# Shaping a helical minibinder for a PNK FHA domain

A phenylalanine stands out at this site on the target, a PNK FHA domain-containing protein from Euteleostomi: it sits on a strand, while all the other site residues lie in loops. The binder has 73 residues and faces the site with two helices. All structures and outcomes here are computed predictions, untested by experiment.

Target sequence: MPGFELEQVDGVGGSGSPIHLPDGETVLGRGPFLGVNDKRVSRNHSILENHNGQLRLKPTHLNPCFIQTNIVASPQPLEKDQWHCLKEGDIFSLMPGKYVYRVRLKEEDQTLR

Starting binder: LYIDVENMSRRQLIIALLYAIKLNYEEIRDLREAERRAGEGGEEIREEIAEHKRVIAYYKSLIIRTLRELAAQ

Computed backbone of the complex, before any changes:
């Protein structure tokens, strides 16, 4: 069964390991799941839902989440309290230009069989 | 043509950041009223106000940078 990962793309040389998205709802924000310690980011900034191979994001804070068409494009705000579908390659962020993630769809590794 | 699309996106970002700044100032206003009512026990409220101020500062600096990019076109 395929799963989703987040790849952080706002740093020089990229981020470390990809972040696996569990099934169900995950609260995104400041805290251990994303490793964000920046107090400018709320602990309850948005919700990601991973359900039946579909991923969607709902911003939940007065400070928006943003989406951008590519790494160099200007980010645009997502509407608060609305679900936004995410697909492979989509880029969203918790602040414009910071905490920027690309969605990756991962196939299960079946080559060992 | 690339410049026109990028400049529209820059203007849209500035508008979004101004609105987010407005919302953060409104929250600070409400928190300052709560701080007045709390008296000596307002330390956590003051920290929350400071967090909103730091977000506002980041958005303001980005607006200035984005305005400079528009002016350079």
């Amino acid at each position: 069964m395929p799963g989703f990962e987040l790849e952080q793309v706002d740093g020089v040389g990229g981020s470390g390991s990809p972040i696996h998205l569990p099934d169900g709802e995950t609260v995104l924000g400041r805290g251990p799941f994303l490793g964000v310690n920046d107090k400018r980011v709320s602990r309850n900034h948005s919700i990601l839902e991973n359900h039946n191979g579909q991923l969607r994001l709902k911003p939940t804070h007065l400070n928006p989440c943003f989406i951008q068409t590519n790494i160099v494009a200007s980010p645009q705000p997502l509407e608060k309290d609305q679900w936004h579908c995410l697909k492979e390659g989509d880029i969203f962020s918790l602040m414009p230009g910071k905490y920027v993630y690309r969605v990756r769809l991962k196939e299960e590794d079946q080559t060992l069989r | 043509l690339y410049i026109d699309v990028e400049n529209m996106s820059r203007r849209q970002l500035i508008i979004a950041l101004l609105y987010a700044i407005k919302l953060n100032y409104e929250e600070i206003r409400d928190l300052r009223e709560a701080e007045r009512r709390a008296g000596e026990g307002g330390e956590e409220i003051r920290e929350e106000i400071a967090e909103h101020k730091r977000v506002i500062a980041y958005y303001k600096s980005l607006i200035i940078r984005t305005l400079r990019e528009l002016a350079a076109q």

Each design alters the incumbent, the best binder so far. Changes always refer to binder residues.

## L13Q and E27L

In helix 1, L13 rests against the target's F66, P75 and P96, and E27 against the target's L62. The L13Q/E27L variant shows greatly reduced predicted binding. It has no reliable placement on the target. A polar amide probably suits the ring-lined patch around position 13 poorly, though E27L may contribute.

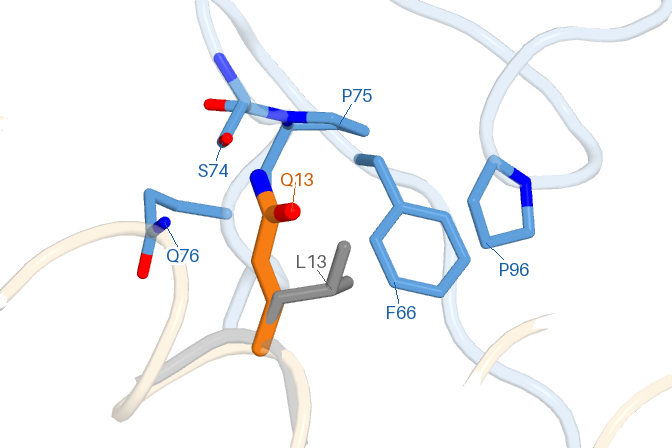
L13Q, laid onto the incumbent's pose near target F66, P75 and P96, with the old side chain gray, the new one orange and target residues blue. Dashes in these pictures mark polar contacts in a single prediction; the text follows the consensus of the predictions, so the two can differ.

## V55D

V55, in helix 2, lies against the target's R40. With V55D, predicted affinity is far lower than the incumbent's. No dependable complex emerges. Aspartate might seem a natural partner for arginine, but this spot may need nonpolar contact more than an opposite charge.

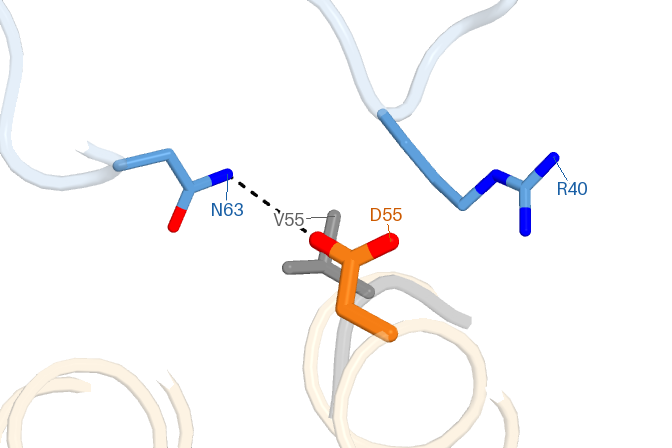
V55D beside target R40 and N63.

## S9T and V55M

S9, in helix 1, makes a backbone hydrogen bond to the target's Q76, and V55 meets its R40. If S9T and V55M are introduced, the predicted verdict is impairment. T9 touches the target's S74 and Q76 without that bond, M55 reaches its R40, N63 and M95, and binder E6 gains a hydrogen bond to S74. The lost backbone bond or the longer methionine could be responsible.

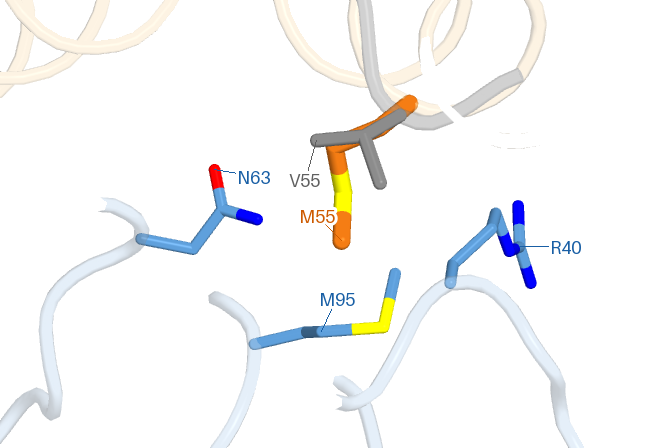
V55M with target R40, N63 and M95.

## E51N

E51, in helix 2, leans on the target's K39. With E51N, binding is expected to increase relative to the incumbent. The shorter, neutral asparagine still touches K39, so the contacts do not explain the gain. This design becomes the incumbent.

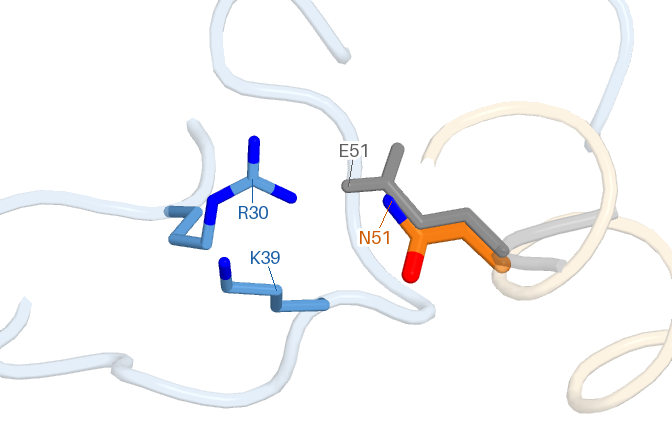
E51N near target R30 and K39.

## Y58H

Y58, in helix 2, contacts the target's M95 and hydrogen-bonds to the backbone of its P96. The predicted effect of Y58H on affinity is strongly detrimental. Histidine keeps M95 and both touches and hydrogen-bonds to the target's R40, but loses the P96 bond. It is probably too short to reach where the tyrosine hydroxyl does.

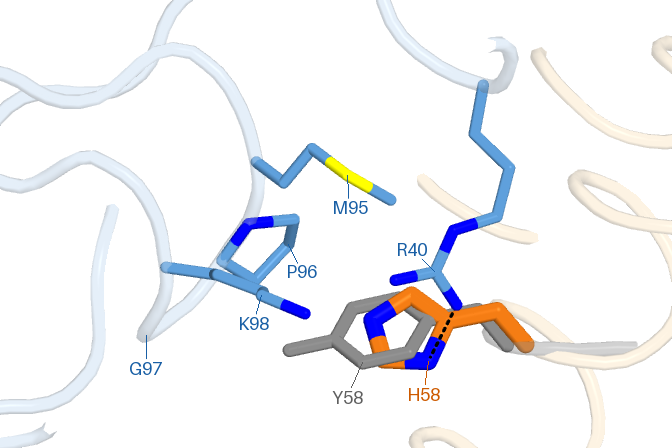
Y58H among target R40, M95 and P96.

## L13E

In the incumbent, L13 sits against the target's F66 and P75. The L13E variant shows sharply reduced binding in the model. Its position on the target is uncertain. Covering a carboxylate with nonpolar rings would strip away its water without supplying a partner, a likely cost here.

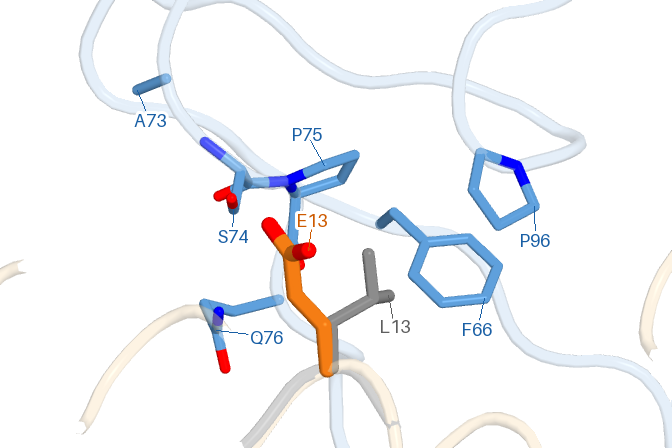
L13E, laid onto the incumbent's pose near target F66 and P75.

## A16P and V55E

A16, in helix 1, meets the target's P77, while V55 meets its R40. The A16P/V55E variant's computed affinity is much lower than the incumbent's. No credible arrangement is found. Either change could suffice: proline disrupts a helix's backbone hydrogen bonds, and glutamate again puts an acid at position 55.

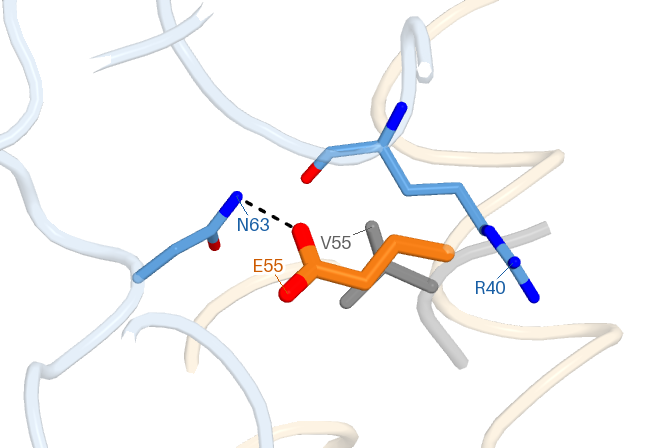
V55E beside target R40 and N63.

## L13A

This change shortens the leucine that contacts the target's F66 and P75. If L13A is introduced, severe impairment of binding is predicted. The binder has no trustworthy docked position. Alanine is nonpolar and favors helices, so the position seems to need leucine's bulk as well as its hydrophobicity.

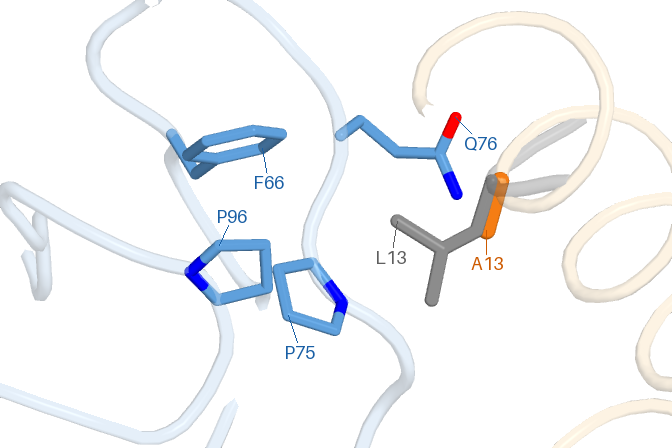
L13A, laid onto the incumbent's pose near target F66 and P75.

## Q12I and L17E

In helix 1, Q12 only grazes the target's Q76, and L17 lies against its F66. With Q12I and L17E, binding is expected to decrease. I12 brushes the target's Q76 and P77, and E17 meets P96. Binder Y59 now touches F66, giving up its hydrogen bond and packing with the target's N63. The new charge may unsettle this nonpolar area, although Q12I could share the blame.

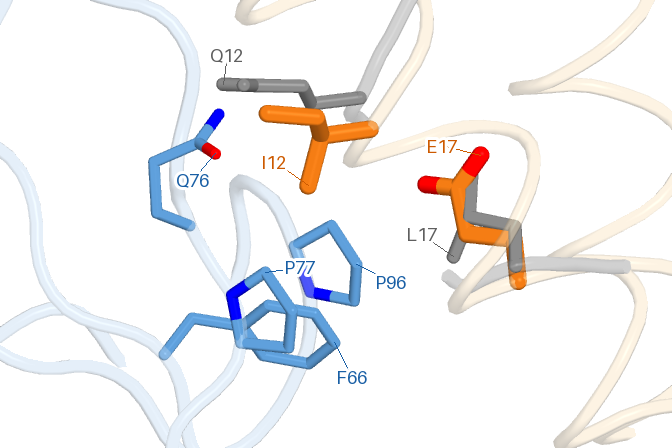
L17E and Q12I with target F66, Q76, P77 and P96.

## E40S and N51E

E40, in a binder loop, has no lasting target contact, and N51 touches the target's K39. The predicted effect of E40S with N51E is detrimental. S40 likewise makes no steady contact, and E51 still touches K39. This agrees with the earlier preference for asparagine, though E40S may also matter.

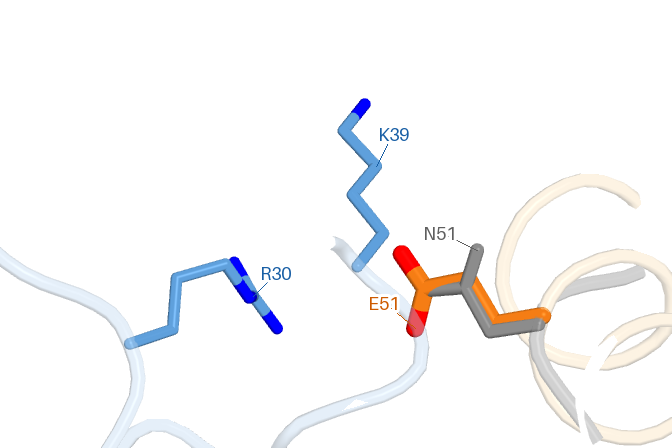
N51E near target R30 and K39.

## L62F

The binder's L62, in helix 2, rests on the target's P96. The L62F variant shows essentially unchanged predicted binding. Phenylalanine spans the target's P75, P96 and G97, and binder L17 and Y58 also gain packing against P96. There seems to be room for a ring, but the extra contact brings no clear benefit, and leucine stays.

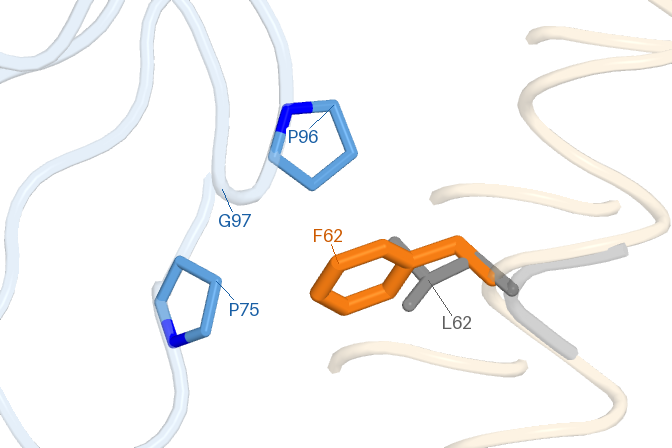
L62F with target P75, P96 and G97.

## L17W and N24V

L17 contacts the target's F66, and N24, also in helix 1, hydrogen-bonds to its N63. The L17W/N24V variant's modelled affinity falls far below the incumbent's. The complex cannot be placed with confidence. Tryptophan may crowd F66, and valine cannot make the side-chain hydrogen bonds asparagine can; the two effects are not separable here.

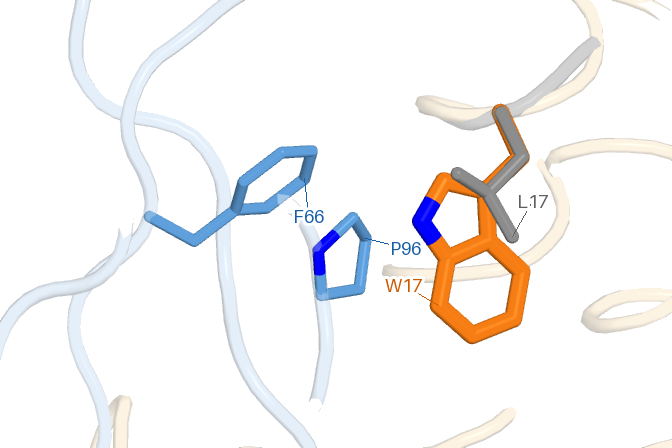
L17W, laid onto the incumbent's pose near target F66 and P96.

## Q12V and L13K

Q12 skims the target's Q76, while L13 meets its F66 and P75. If Q12V and L13K are introduced, the predicted verdict is heavy impairment. No convincing binding mode remains. Lysine is the likelier cause, given the other results at position 13, but it is not tested alone.

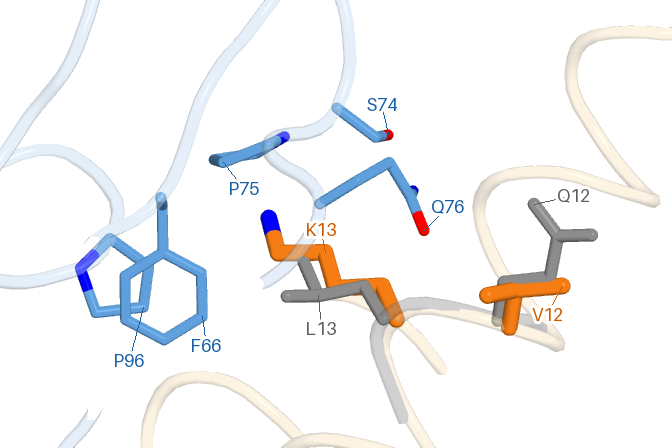
L13K and Q12V, laid onto the incumbent's pose near target F66, P75 and Q76.

## E6L and E47L

E6, in helix 1, hydrogen-bonds to the target's S74, including its backbone. E47, in helix 2, forms a salt bridge with the target's K39. With E6L and E47L, binding is expected to weaken. Neither leucine holds a steady target contact, so the loss of one or both polar links plausibly accounts for the decline.

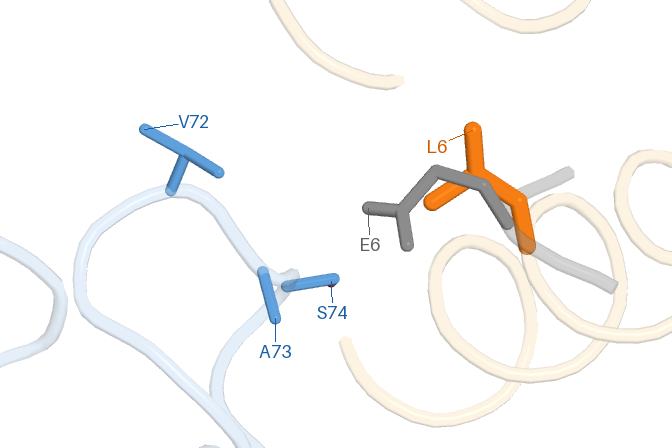
E6L near target V72, A73 and S74.

## R10N and L17Q

R10, in helix 1, makes only glancing contact with the target's S74, and L17 adjoins its F66. The predicted effect of R10N with L17Q is very detrimental. The binder's placement becomes unreliable. Losing leucine beside F66 is a plausible cause, though R10N cannot be excluded.

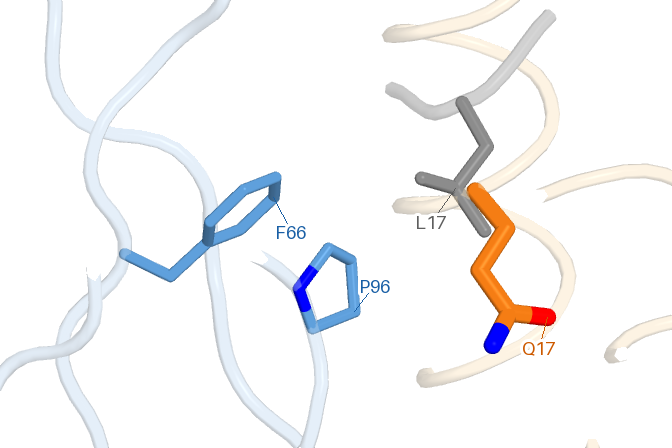
L17Q near target F66 and P96.

## L13E and Y58F

L13 contacts the target's F66 and P75; Y58 contacts its M95 and bonds to the P96 backbone. The L13E/Y58F variant shows greatly reduced computed binding. No well-defined complex results. Phenylalanine lacks the hydrogen-bonding hydroxyl, but L13E alone already causes a large predicted loss, so this design says little about Y58F.

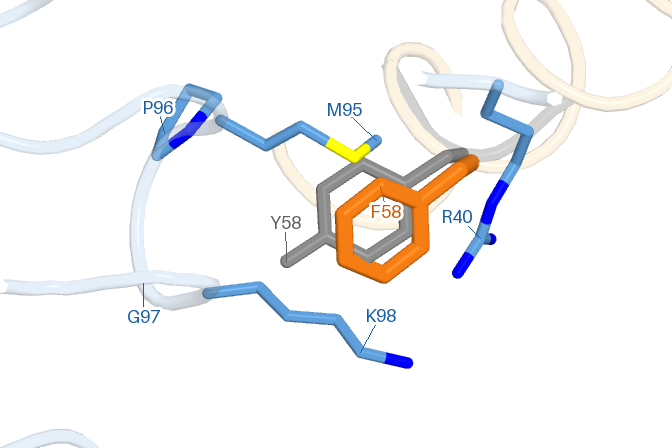
Y58F, laid onto the incumbent's pose near target R40, M95 and P96.

## A20L and R54G

A20, in helix 1, scarcely reaches the target's P64, and R54, in helix 2, lies against its R40. The A20L/R54G variant's predicted affinity is higher than the incumbent's. L20 settles against P64, G54 has only faint contact with R40, and binder Y58 adds packing against the target's P96. Leucine may fill a gap, while removing arginine may ease repulsion from R40. Neither can be credited alone, and both carry forward in the new incumbent.

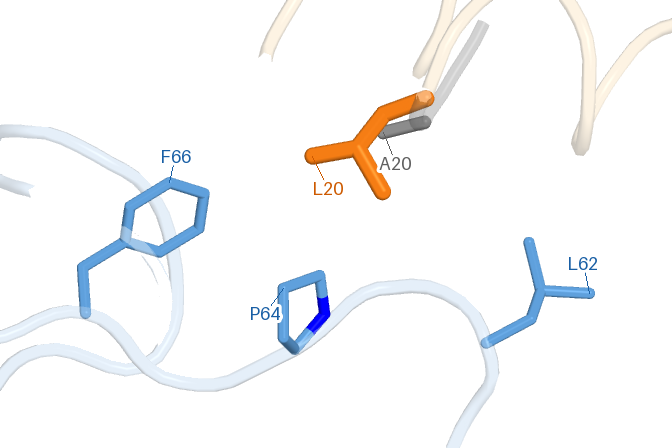
A20L with target L62, P64 and F66.

## Y58R

Y58 now lies against the target's M95 and P96 and keeps its bond to the P96 backbone. If Y58R is introduced, a large impairment is predicted. The variant has no reliable pose. Arginine can donate hydrogen bonds, but it probably cannot reproduce the aromatic ring's fit, and it brings positive charge near the target's R40 and K98.

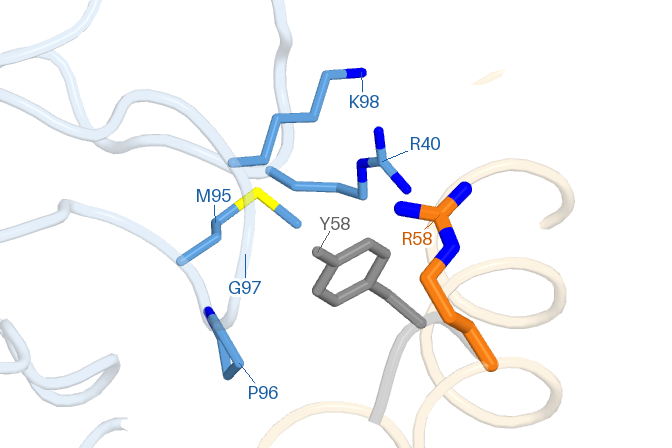
Y58R near target R40, M95, P96 and K98.

## What this target wants

The best design overall carries A20L, E51N and R54G. It is predicted to bind better than the start, with a confidently modelled interface.

Final binder: LYIDVENMSRRQLIIALLYLIKLNYEEIRDLREAERRAGEGGEEIREEIANHKGVIAYYKSLIIRTLRELAAQ

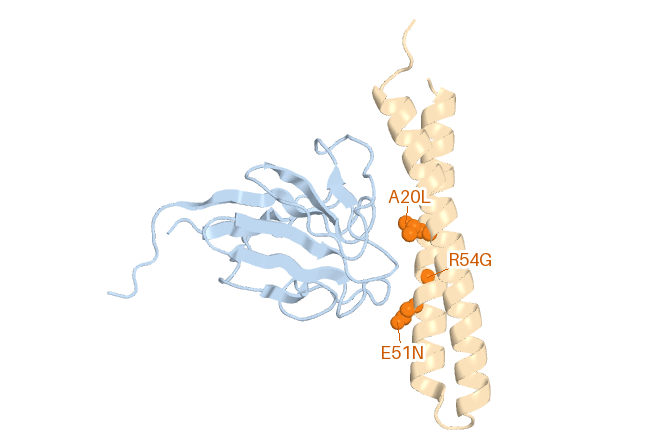
The final complex, with the target pale blue, the binder pale orange and side chains that differ from the start as orange spheres.

The predictions favor hydrophobic side chains facing the target's proline-rich loops. On helix 1, keep L13 at the target's P75 and A16 at P77. Leucine at 17, near F66, and at 20, against P64, is also favored, on evidence from paired changes only. On helix 2, keep the compact V55 against the target's R40, and Y58, which combines packing at M95 and P96 with a hydrogen bond to the P96 backbone. Binder position 62 accepts leucine or phenylalanine over P96.

Polar contacts complete the modelled interface: binder S9 bonds to the target's Q76, and N24 and Y59 to its N63. Asparagine is preferred to glutamate at 51, beside the target's K39.

The predictions argue against shrinking or charging L13, placing an acid at 55, swapping Y58 for histidine or arginine, and replacing both E6 and E47 with leucine. Here, neither an opposite charge nearby nor a broader contact guarantees better predicted binding.